# Designing a nanobody against a PIN domain-containing protein

The target is a PIN domain-containing protein from the TACK group.

Target sequence: MYLFDASAVVNILKRGRASALYQGAVLDLTVYEAFNAVWKELYLLRRIDIDTAHSYVKALSRVFDVLPTFTVRGVESEVLKLAGELGVAFYDGSYVYTAASRGLTLVTDDKG

Starting nanobody, numbered sequentially along the chain: QVQLVESGGGLVQAGGSLRLSCAASGFTTSSDIMAWYRQAPGKEREWVAAIFAGGGSTRYADSVKGRFTISRDNAKNTVYLQMNSLKPEDTAVYYCNVLMIDESGLVVEYWGQGTQVTVSA

A model of the two together, with the target as the first chain:
Amino acid sequence: MYLFDASAVVNILKRGRASALYQGAVLDLTVYEAFNAVWKELYLLRRIDIDTAHSYVKALSRVFDVLPTFTVRGVESEVLKLAGELGVAFYDGSYVYTAASRGLTLVTDDKG
Amino acid sequence: QVQLVESGGGLVQAGGSLRLSCAASGFTTSSDIMAWYRQAPGKEREWVAAIFAGGGSTRYADSVKGRFTISRDNAKNTVYLQMNSLKPEDTAVYYCNVLMIDESGLVVEYWGQGTQVTVSA
């Protein structure tokens, strides 16, 4: 079972492979990051028009209704410690911690 | 072009069963995800169950697990929701939802008109 970050979710949808997302889960953080990516594509990068953006918002909403969604609420200190040990931001630490603690394979298109 | 028609709703006593159907037509490609949602009066629409194209994997909201079963007949482009052990809290309009990829490669969604389910105490 996979844990997707927002870059993975958005890229899978752009490639028309939404059914692949049901092999995995996301974080509550992922929801906000994914909608922000649509905002960025529409208003900042201007790569898509408003009708396309609304189509992505609708699709993401349906996907997030169905996917298991995890949170780091209650384990914030453990995530902070892990992030420090790995030299990454808390956001990245949240994904790594959740993947490790639940036995999930982290999927990301992010290079940063 | 794409149409979703729900049927099978009605009035039933608590503890009873109903089977809903959603017939889909006008598809040029197979749907990726088919789902049931419901909306009770004065409440927001909520997800109930989903079924995936690639092998019939299913997921359920916690409130219906063990009581409801979603299934699919790909030859008929129809999804079913078997609802057992019905409770008054299940009273709602039930909607069929489909996610698919259109000919431009965009993920789009379609909704049916809904079918009323009423569960009396």
């Amino acid at each position: 079972m996979y844990l997707f970050d927002a870059s993975a979710v958005v890229n899978i949808l752009k490639r028309g492979r939404a059914s692949a997302l049901y092999q995995g889960a996301v974080l509550d953080l992922t929801v906000y990051e994914a909608f922000n990516a649509v905002w960025k594509e529409l208003y900042l990068l201007r790569r898509i028009d408003i009708d396309t953006a609304h189509s992505y918002v609708k699709a993401l909403s349906r996907v997030f209704d169905v996917l298991p969604t995890f949170t780091v609420r209650g384990v914030e200190s453990e995530v902070l410690k892990l992030a420090g040990e790995l030299g990454v931001a808390f956001y990245d630490g949240s994904y790594v911690y959740t993947a490790a603690s639940r036995g999930l394979t982290l999927v990301t298109d992010d290079k940063g | 072009q794409v149409q979703l028609v729900e049927s099978g709703g009605g009035l039933v006593q608590a503890g009873g069963s109903l089977r809903l159907s959603c017939a889909a037509s006008g598809f040029t490609t197979s749907s990726d995800i088919m789902a049931w949602y419901r909306q009770a009066p004065g409440k927001e629409r909520e997800w109930v169950a989903a079924i995936f194209a690639g092998g019939g994997s299913t997921r359920y909201a916690d409130s219906v697990k063990g009581r409801f079963t979603i299934s699919r007949d790909n030859a008929k482009n129809t999804v079913y929701l078997q609802m057992n052990s019905l409770k008054p809290e299940d009273t709602a309009v039930y909607y069929c939802n489909v996610l698919m990829i259109d000919e431009s490669g965009l993920v789009v969604e379609y909704w049916g008109q809904g079918t009323q389910v009423t569960v009396s105490a």

None of these binders has been made or tested, so every structure and binding effect is a prediction.

Variant 1. The first variant carries I33A, in the binder's CDR1, and its predicted binding is far weaker than that of the running best, the starting nanobody. I33 packs against Y22 on a target helix, whereas the alanine variant has no reliable bound model. Trimming the side chain to a methyl group plausibly removes support for that ring, though there are no new contacts to inspect. I33 stays.

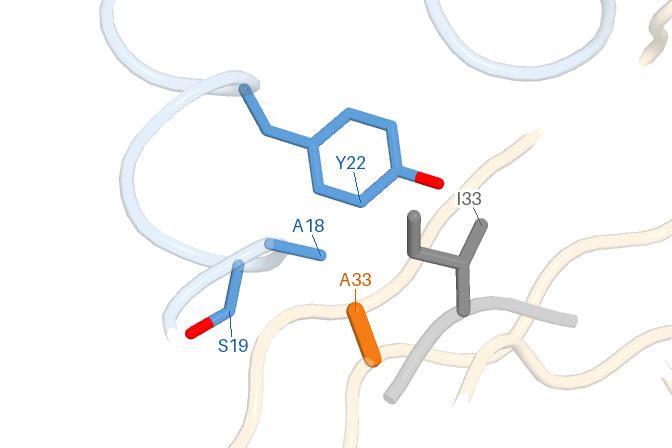
I33A is shown near target A18, S19 and Y22, with the old side chain in gray, the new one in orange and target residues in blue. These views use one predicted model apiece and draw its polar contacts as dashes; some don't hold up in repeat predictions, and the text doesn't count them.

Variant 2. With F52T, in CDR2, the binder is predicted to be comparable to the running best. The phenylalanine lies against target Y22 and V66, while the threonine keeps Y22 and trades V66 for S19. Nearby, binder I33 reaches target A18, binder A50 meets Y22, and binder R59 hydrogen-bonds to the backbone of target G24, although binder D32 loses its bond to the S19 backbone. These gains may offset the missing ring. A tie does not displace the running best, so F52 stays.

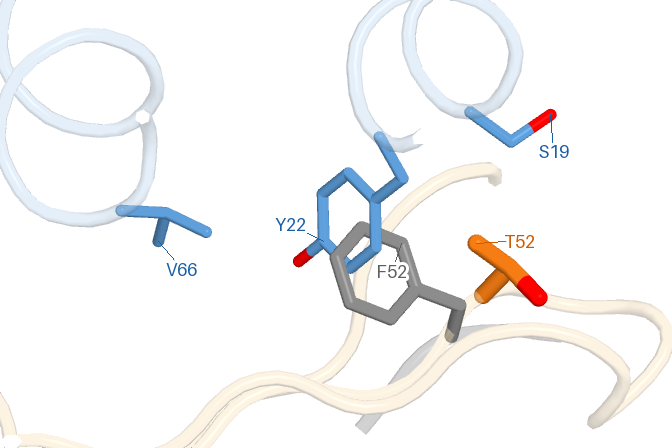
F52T is shown with target S19, Y22 and V66.

Variant 3. F52I, at the same position, seems to hurt predicted binding severely. The ring's contacts with target Y22 and V66 give way to a model with no dependable placement of the binder. Isoleucine is hydrophobic like phenylalanine and branched like the tolerated threonine, so neither property alone accounts for the result. The replacement is dropped.

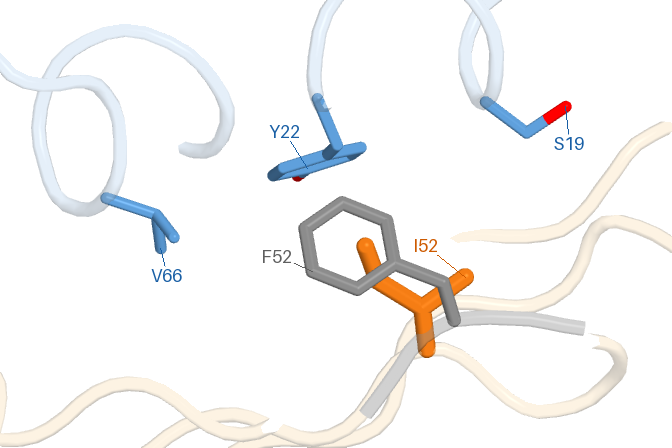
F52I is shown with target S19, Y22 and V66.

Variant 4. Next comes F52R, whose predicted binding is weaker than that of the running best. Like threonine, arginine touches target S19 and Y22 and gives up V66. Binder I33 gains A18 and S19, while binder D32 loses both its packing on S19 and its bond to that residue's backbone. A long, charged side chain may fit this partly nonpolar patch poorly, and it lacks the extra hydrogen bond to target G24 seen with threonine. F52 is retained.

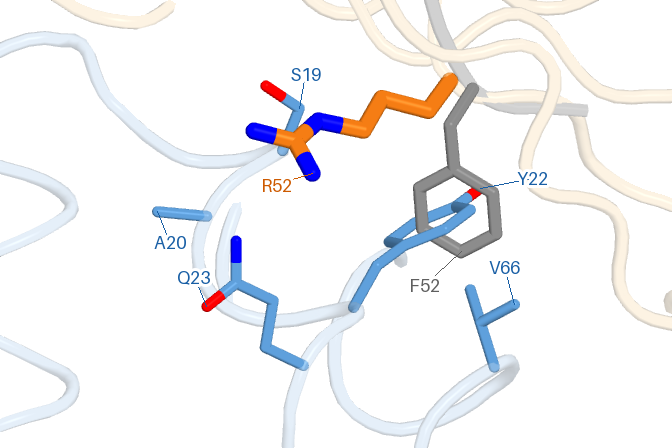
F52R is shown among target S19, A20, Y22, Q23 and V66.

Variant 5. With N97Y, at the base of CDR3, the binder is expected to be far weaker than the running best. N97 only grazes target R62, and the tyrosine variant yields no trustworthy complex. Binder Y37, L99, E109 and W111 already surround R62, so a bulky ring may crowd them. A position with little contact does not necessarily have room to spare, and N97 stays.

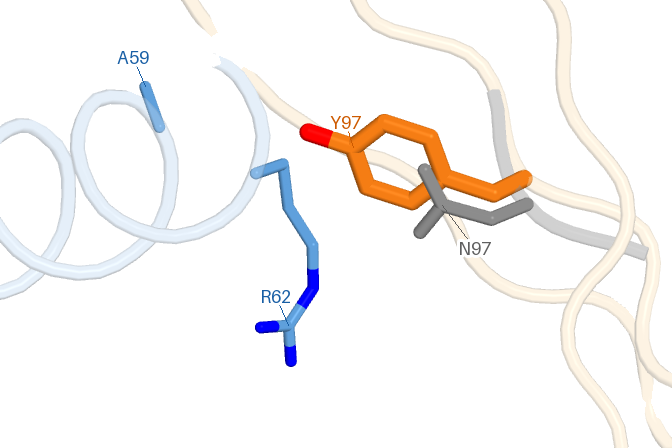
N97Y is shown beside target A59 and R62.

Variant 6. Together, D32G in CDR1, F52L in CDR2 and G105A in CDR3 seem to hurt predicted binding badly. Beforehand, D32 hydrogen-bonds to target A18 and S19, F52 packs on Y22 and V66, and G105 has no consistent contact. Afterwards the binder cannot be placed with confidence. Two contacting side chains change at once, and this variant cannot tell us which of the three replacements is responsible. None is kept.

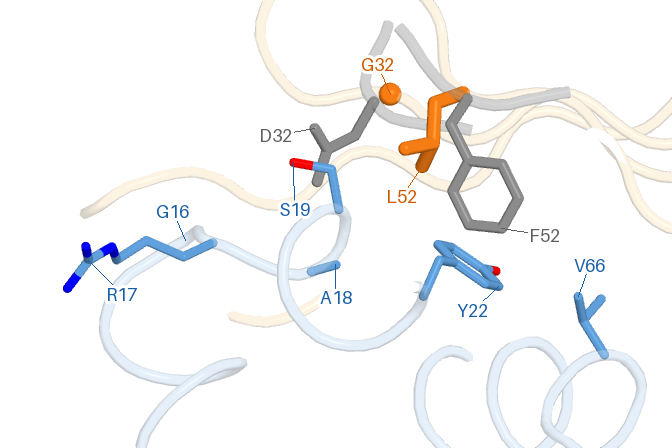
F52L and D32G, laid onto the earlier design's pose, are shown with target G16, R17, A18, S19, Y22 and V66.

Variant 7. Here the replacement is I101V, in CDR3, and predicted binding is stronger than that of the running best. Both side chains rest on G16 in a target loop, valine with one carbon fewer. Elsewhere, binder I33 gains target A18, while binder D32 loses its packing and backbone hydrogen bond with S19. The smaller residue may let the loops settle differently, but the contacts do not clearly explain the gain. This variant becomes the running best.

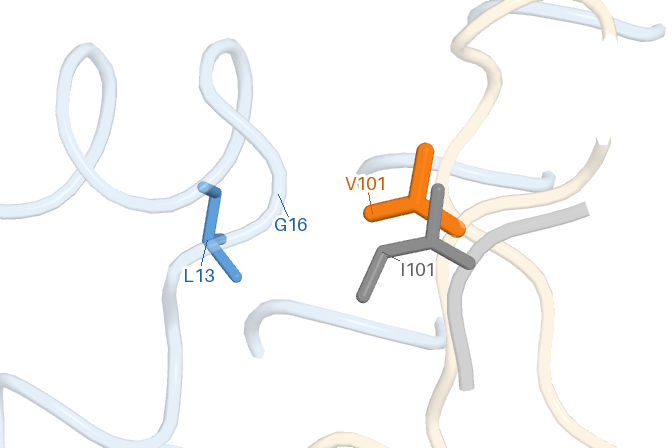
I101V is shown next to target L13 and G16.

Variant 8. With V101T, G105N and L106F, all in CDR3, the binder is predicted to match the running best. T101 keeps the packing on target G16 and adds a hydrogen bond to its backbone. G105 only brushes target K14, and N105 brushes the stretch from L13 to G16. At 106, leucine's contacts with target T52 and S55 give way to phenylalanine's with Y56. Gains and losses may cancel, or each may be small. The running best is unchanged.

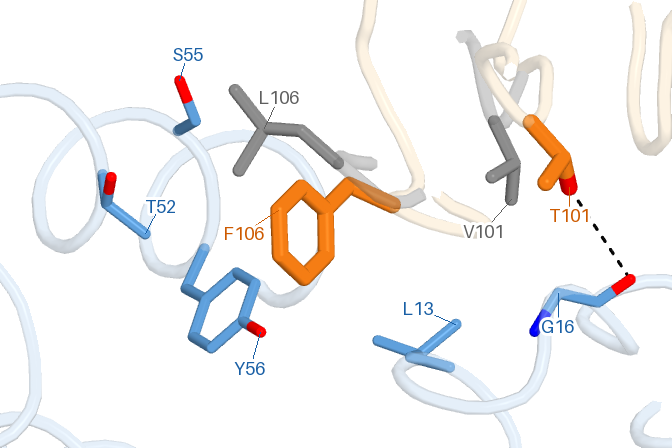
L106F and V101T are shown with target L13, G16, T52, S55 and Y56.

Variant 9. T58A, in CDR2, seems to hurt predicted binding. The threonine makes only glancing contact with target Y22 and the alanine has no lasting contact, although binder R59 gains packing on target V66. So small a change at the interface hardly explains the decline. The lost hydroxyl may instead help hold CDR2 in shape. T58 stays.

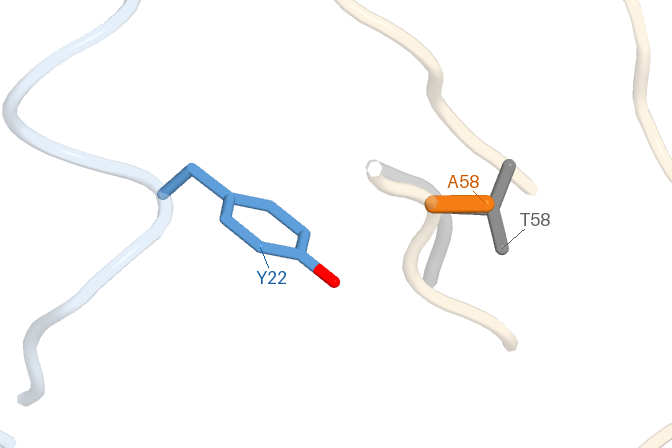
T58A is shown near target Y22.

Variant 10. The D32I variant, altered in CDR1, is predicted to bind more strongly than the running best. The aspartate packs on target A18 and hydrogen-bonds to its backbone; the isoleucine gives up that bond and packs on both G16 and A18. Binder F52 shifts from target S19 to L21, while binder I33 loses A18 and V101 loses G16. Burying a carboxylate means stripping away its water, so a nonpolar side chain probably suits these small nonpolar residues better. D32I joins I101V in the running best.

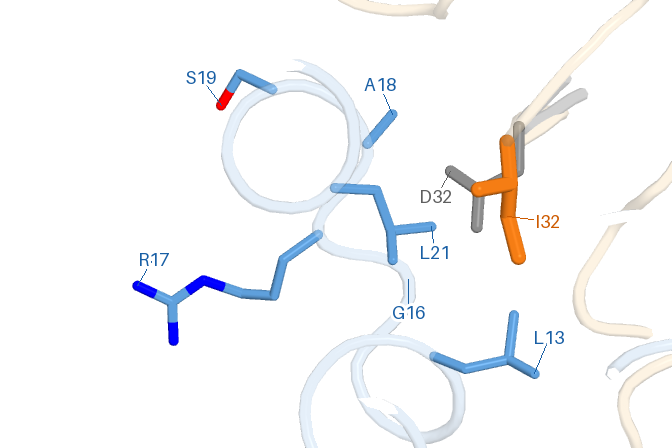
D32I is shown with target L13, G16, R17, A18, S19 and L21.

Variant 11. With I33V in CDR1, A53G in CDR2 and E109S in CDR3, the binder is predicted to be far weaker than the running best. I33 now only skims target L21 and V66, and A53 skims A18 and S19, but E109 packs on target K58 and R62 and forms a salt bridge with R62. The variant has no convincing bound arrangement. Losing the charge pair is a natural suspect, but position 33 has already proved sensitive to shortening, and the effects cannot be separated. All three are discarded.

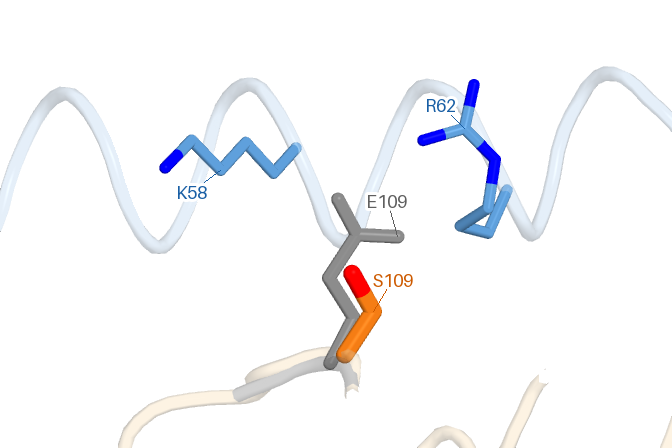
E109S, laid onto the earlier design's pose, is shown with target K58 and R62.

Variant 12. S57G and T58S in CDR2, combined with L106I in CDR3, seem to help predicted binding. Position 57 goes from packing on target Y22 to scarcely meeting it, and position 58 remains at that residue's fringe. I106 keeps target T52 but lets go of S55, while binder F52 gains target L67. Smaller CDR2 side chains may allow the ring to seat more deeply, though no single replacement can be credited. All three enter the running best.

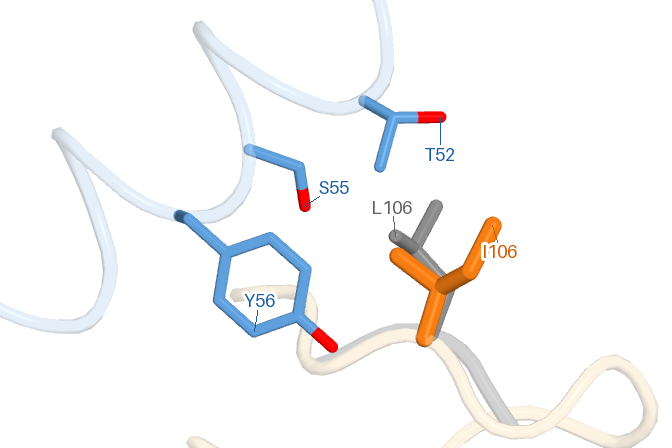
L106I is shown with target T52, S55 and Y56.

Variant 13. F52L is now assessed alone, and its predicted binding is far weaker than that of the running best. By this stage F52 packs against target A18, L21, Y22, V66 and L67, whereas the leucine variant gives no credible complex. Leucine may be unable to reproduce the flat ring's fit, but the earlier tie with threonine, in a different background, warns against a simple rule about size or aromaticity. F52 stays.

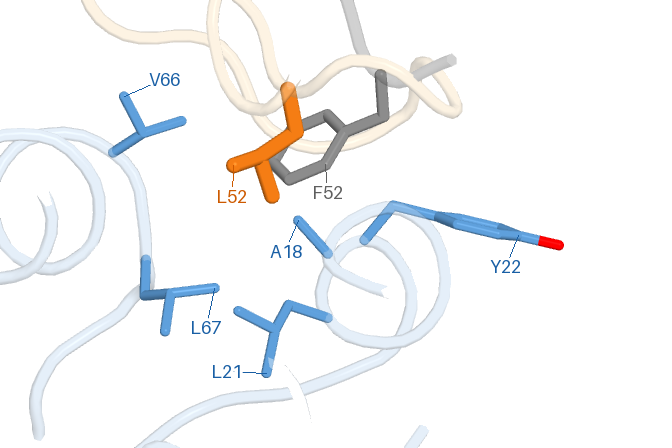
F52L is shown among target A18, L21, Y22, V66 and L67.

Variant 14. With S58T, which restores the original CDR2 residue, the binder is expected to be on par with the running best. Either side chain makes only marginal contact with target Y22. The tie suggests that T58S contributes little to the gain in variant 12. It also fits the idea from variant 9 that the hydroxyl matters, since serine and threonine both have one and alanine does not. S58 is retained.

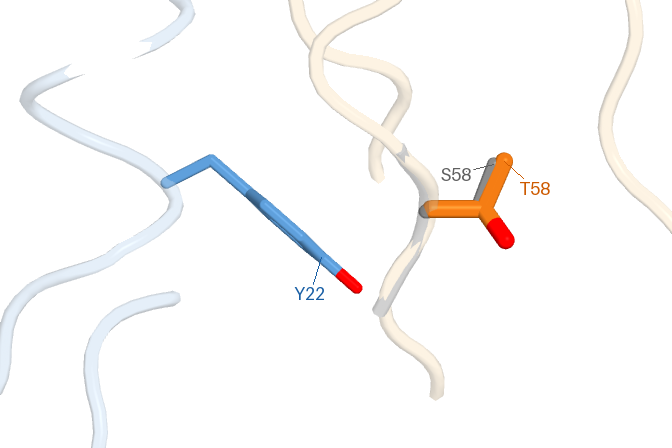
S58T is shown near target Y22.

Variant 15. L99A, in CDR3, seems to hurt predicted binding greatly. Leucine packs against A59 on a target helix, and alanine is left without a persistent contact. The shorter side chain probably leaves a gap beside the helix, so even a modest-looking contact can matter a great deal. L99 stays.

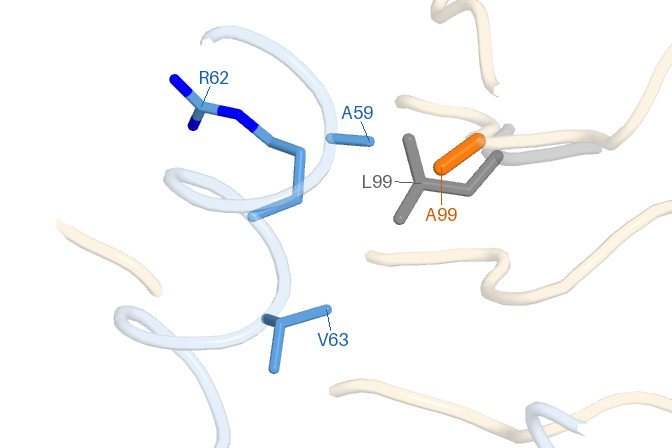
L99A is shown with target A59, R62 and V63.

Variant 16. The L99V variant is predicted to bind about as well as the running best. Valine packs on target R62 in place of A59, while binder I33 gains target L21 and binder V107 gains target K14. Read alongside the alanine result, this suggests that position 99 needs enough nonpolar bulk to reach the helix, with some freedom in where it lands. L99 is kept.

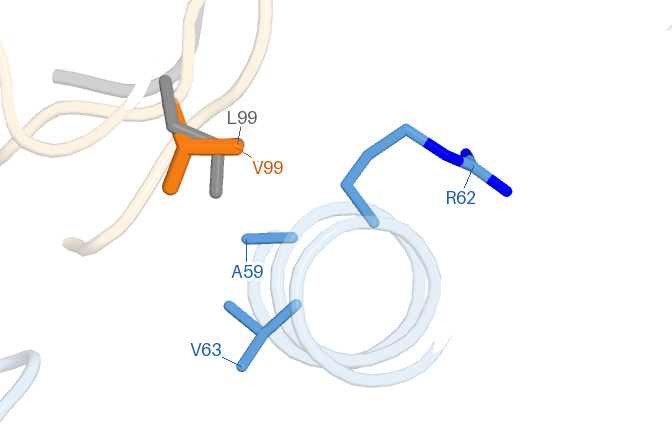
L99V is shown with target A59, R62 and V63.

The overall best is variant 12, which carries D32I, S57G, T58S, I101V and L106I. Its interface is modelled with confidence, and its predicted binding is far stronger than that of the starting nanobody.

Final sequence: QVQLVESGGGLVQAGGSLRLSCAASGFTTSSIIMAWYRQAPGKEREWVAAIFAGGGGSRYADSVKGRFTISRDNAKNTVYLQMNSLKPEDTAVYYCNVLMVDESGIVVEYWGQGTQVTVSA

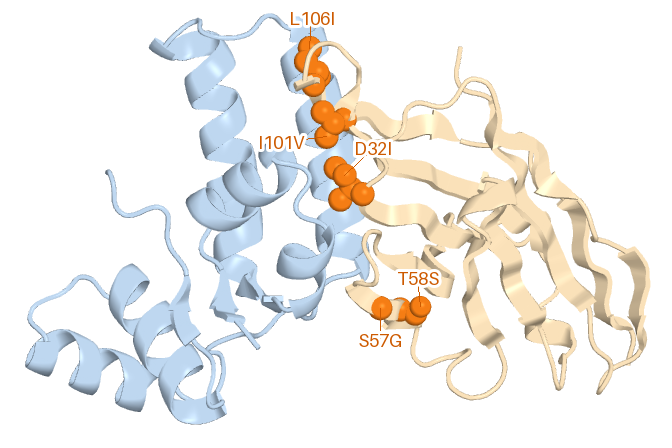
The whole final complex is shown with the target in pale blue, the binder in pale orange and the side chains that differ from the start as orange spheres.

For this target, the predictions favor nonpolar packing over a largely helical surface. Binder position 32 does better with isoleucine than aspartate, covering target L13, G16 and A18. Phenylalanine at 52 spans target A18, L21, Y22, V66 and L67, and its only comparable alternative is threonine, tried in the starting design. Position 99 needs leucine or valine against the helix bearing target A59 and R62. Valine is preferred to isoleucine at 101, and serine or threonine suits 58.

The predicted interface also centers on target R62 and D65. Binder Y37 hydrogen-bonds to both, E109 forms a salt bridge with R62, and W111 packs on R62. Binder W47 and A50 cover target V66, binder R59 bonds to the backbone of target Y22, and binder V107 packs on target L13, Y56 and A59 while its backbone bonds to S55. None of these binder residues is varied alone, so the case for keeping them rests mainly on their modelled contacts.

The predictions disfavor alanine at 33, 58 or 99, tyrosine at 97, and isoleucine, leucine or arginine at 52.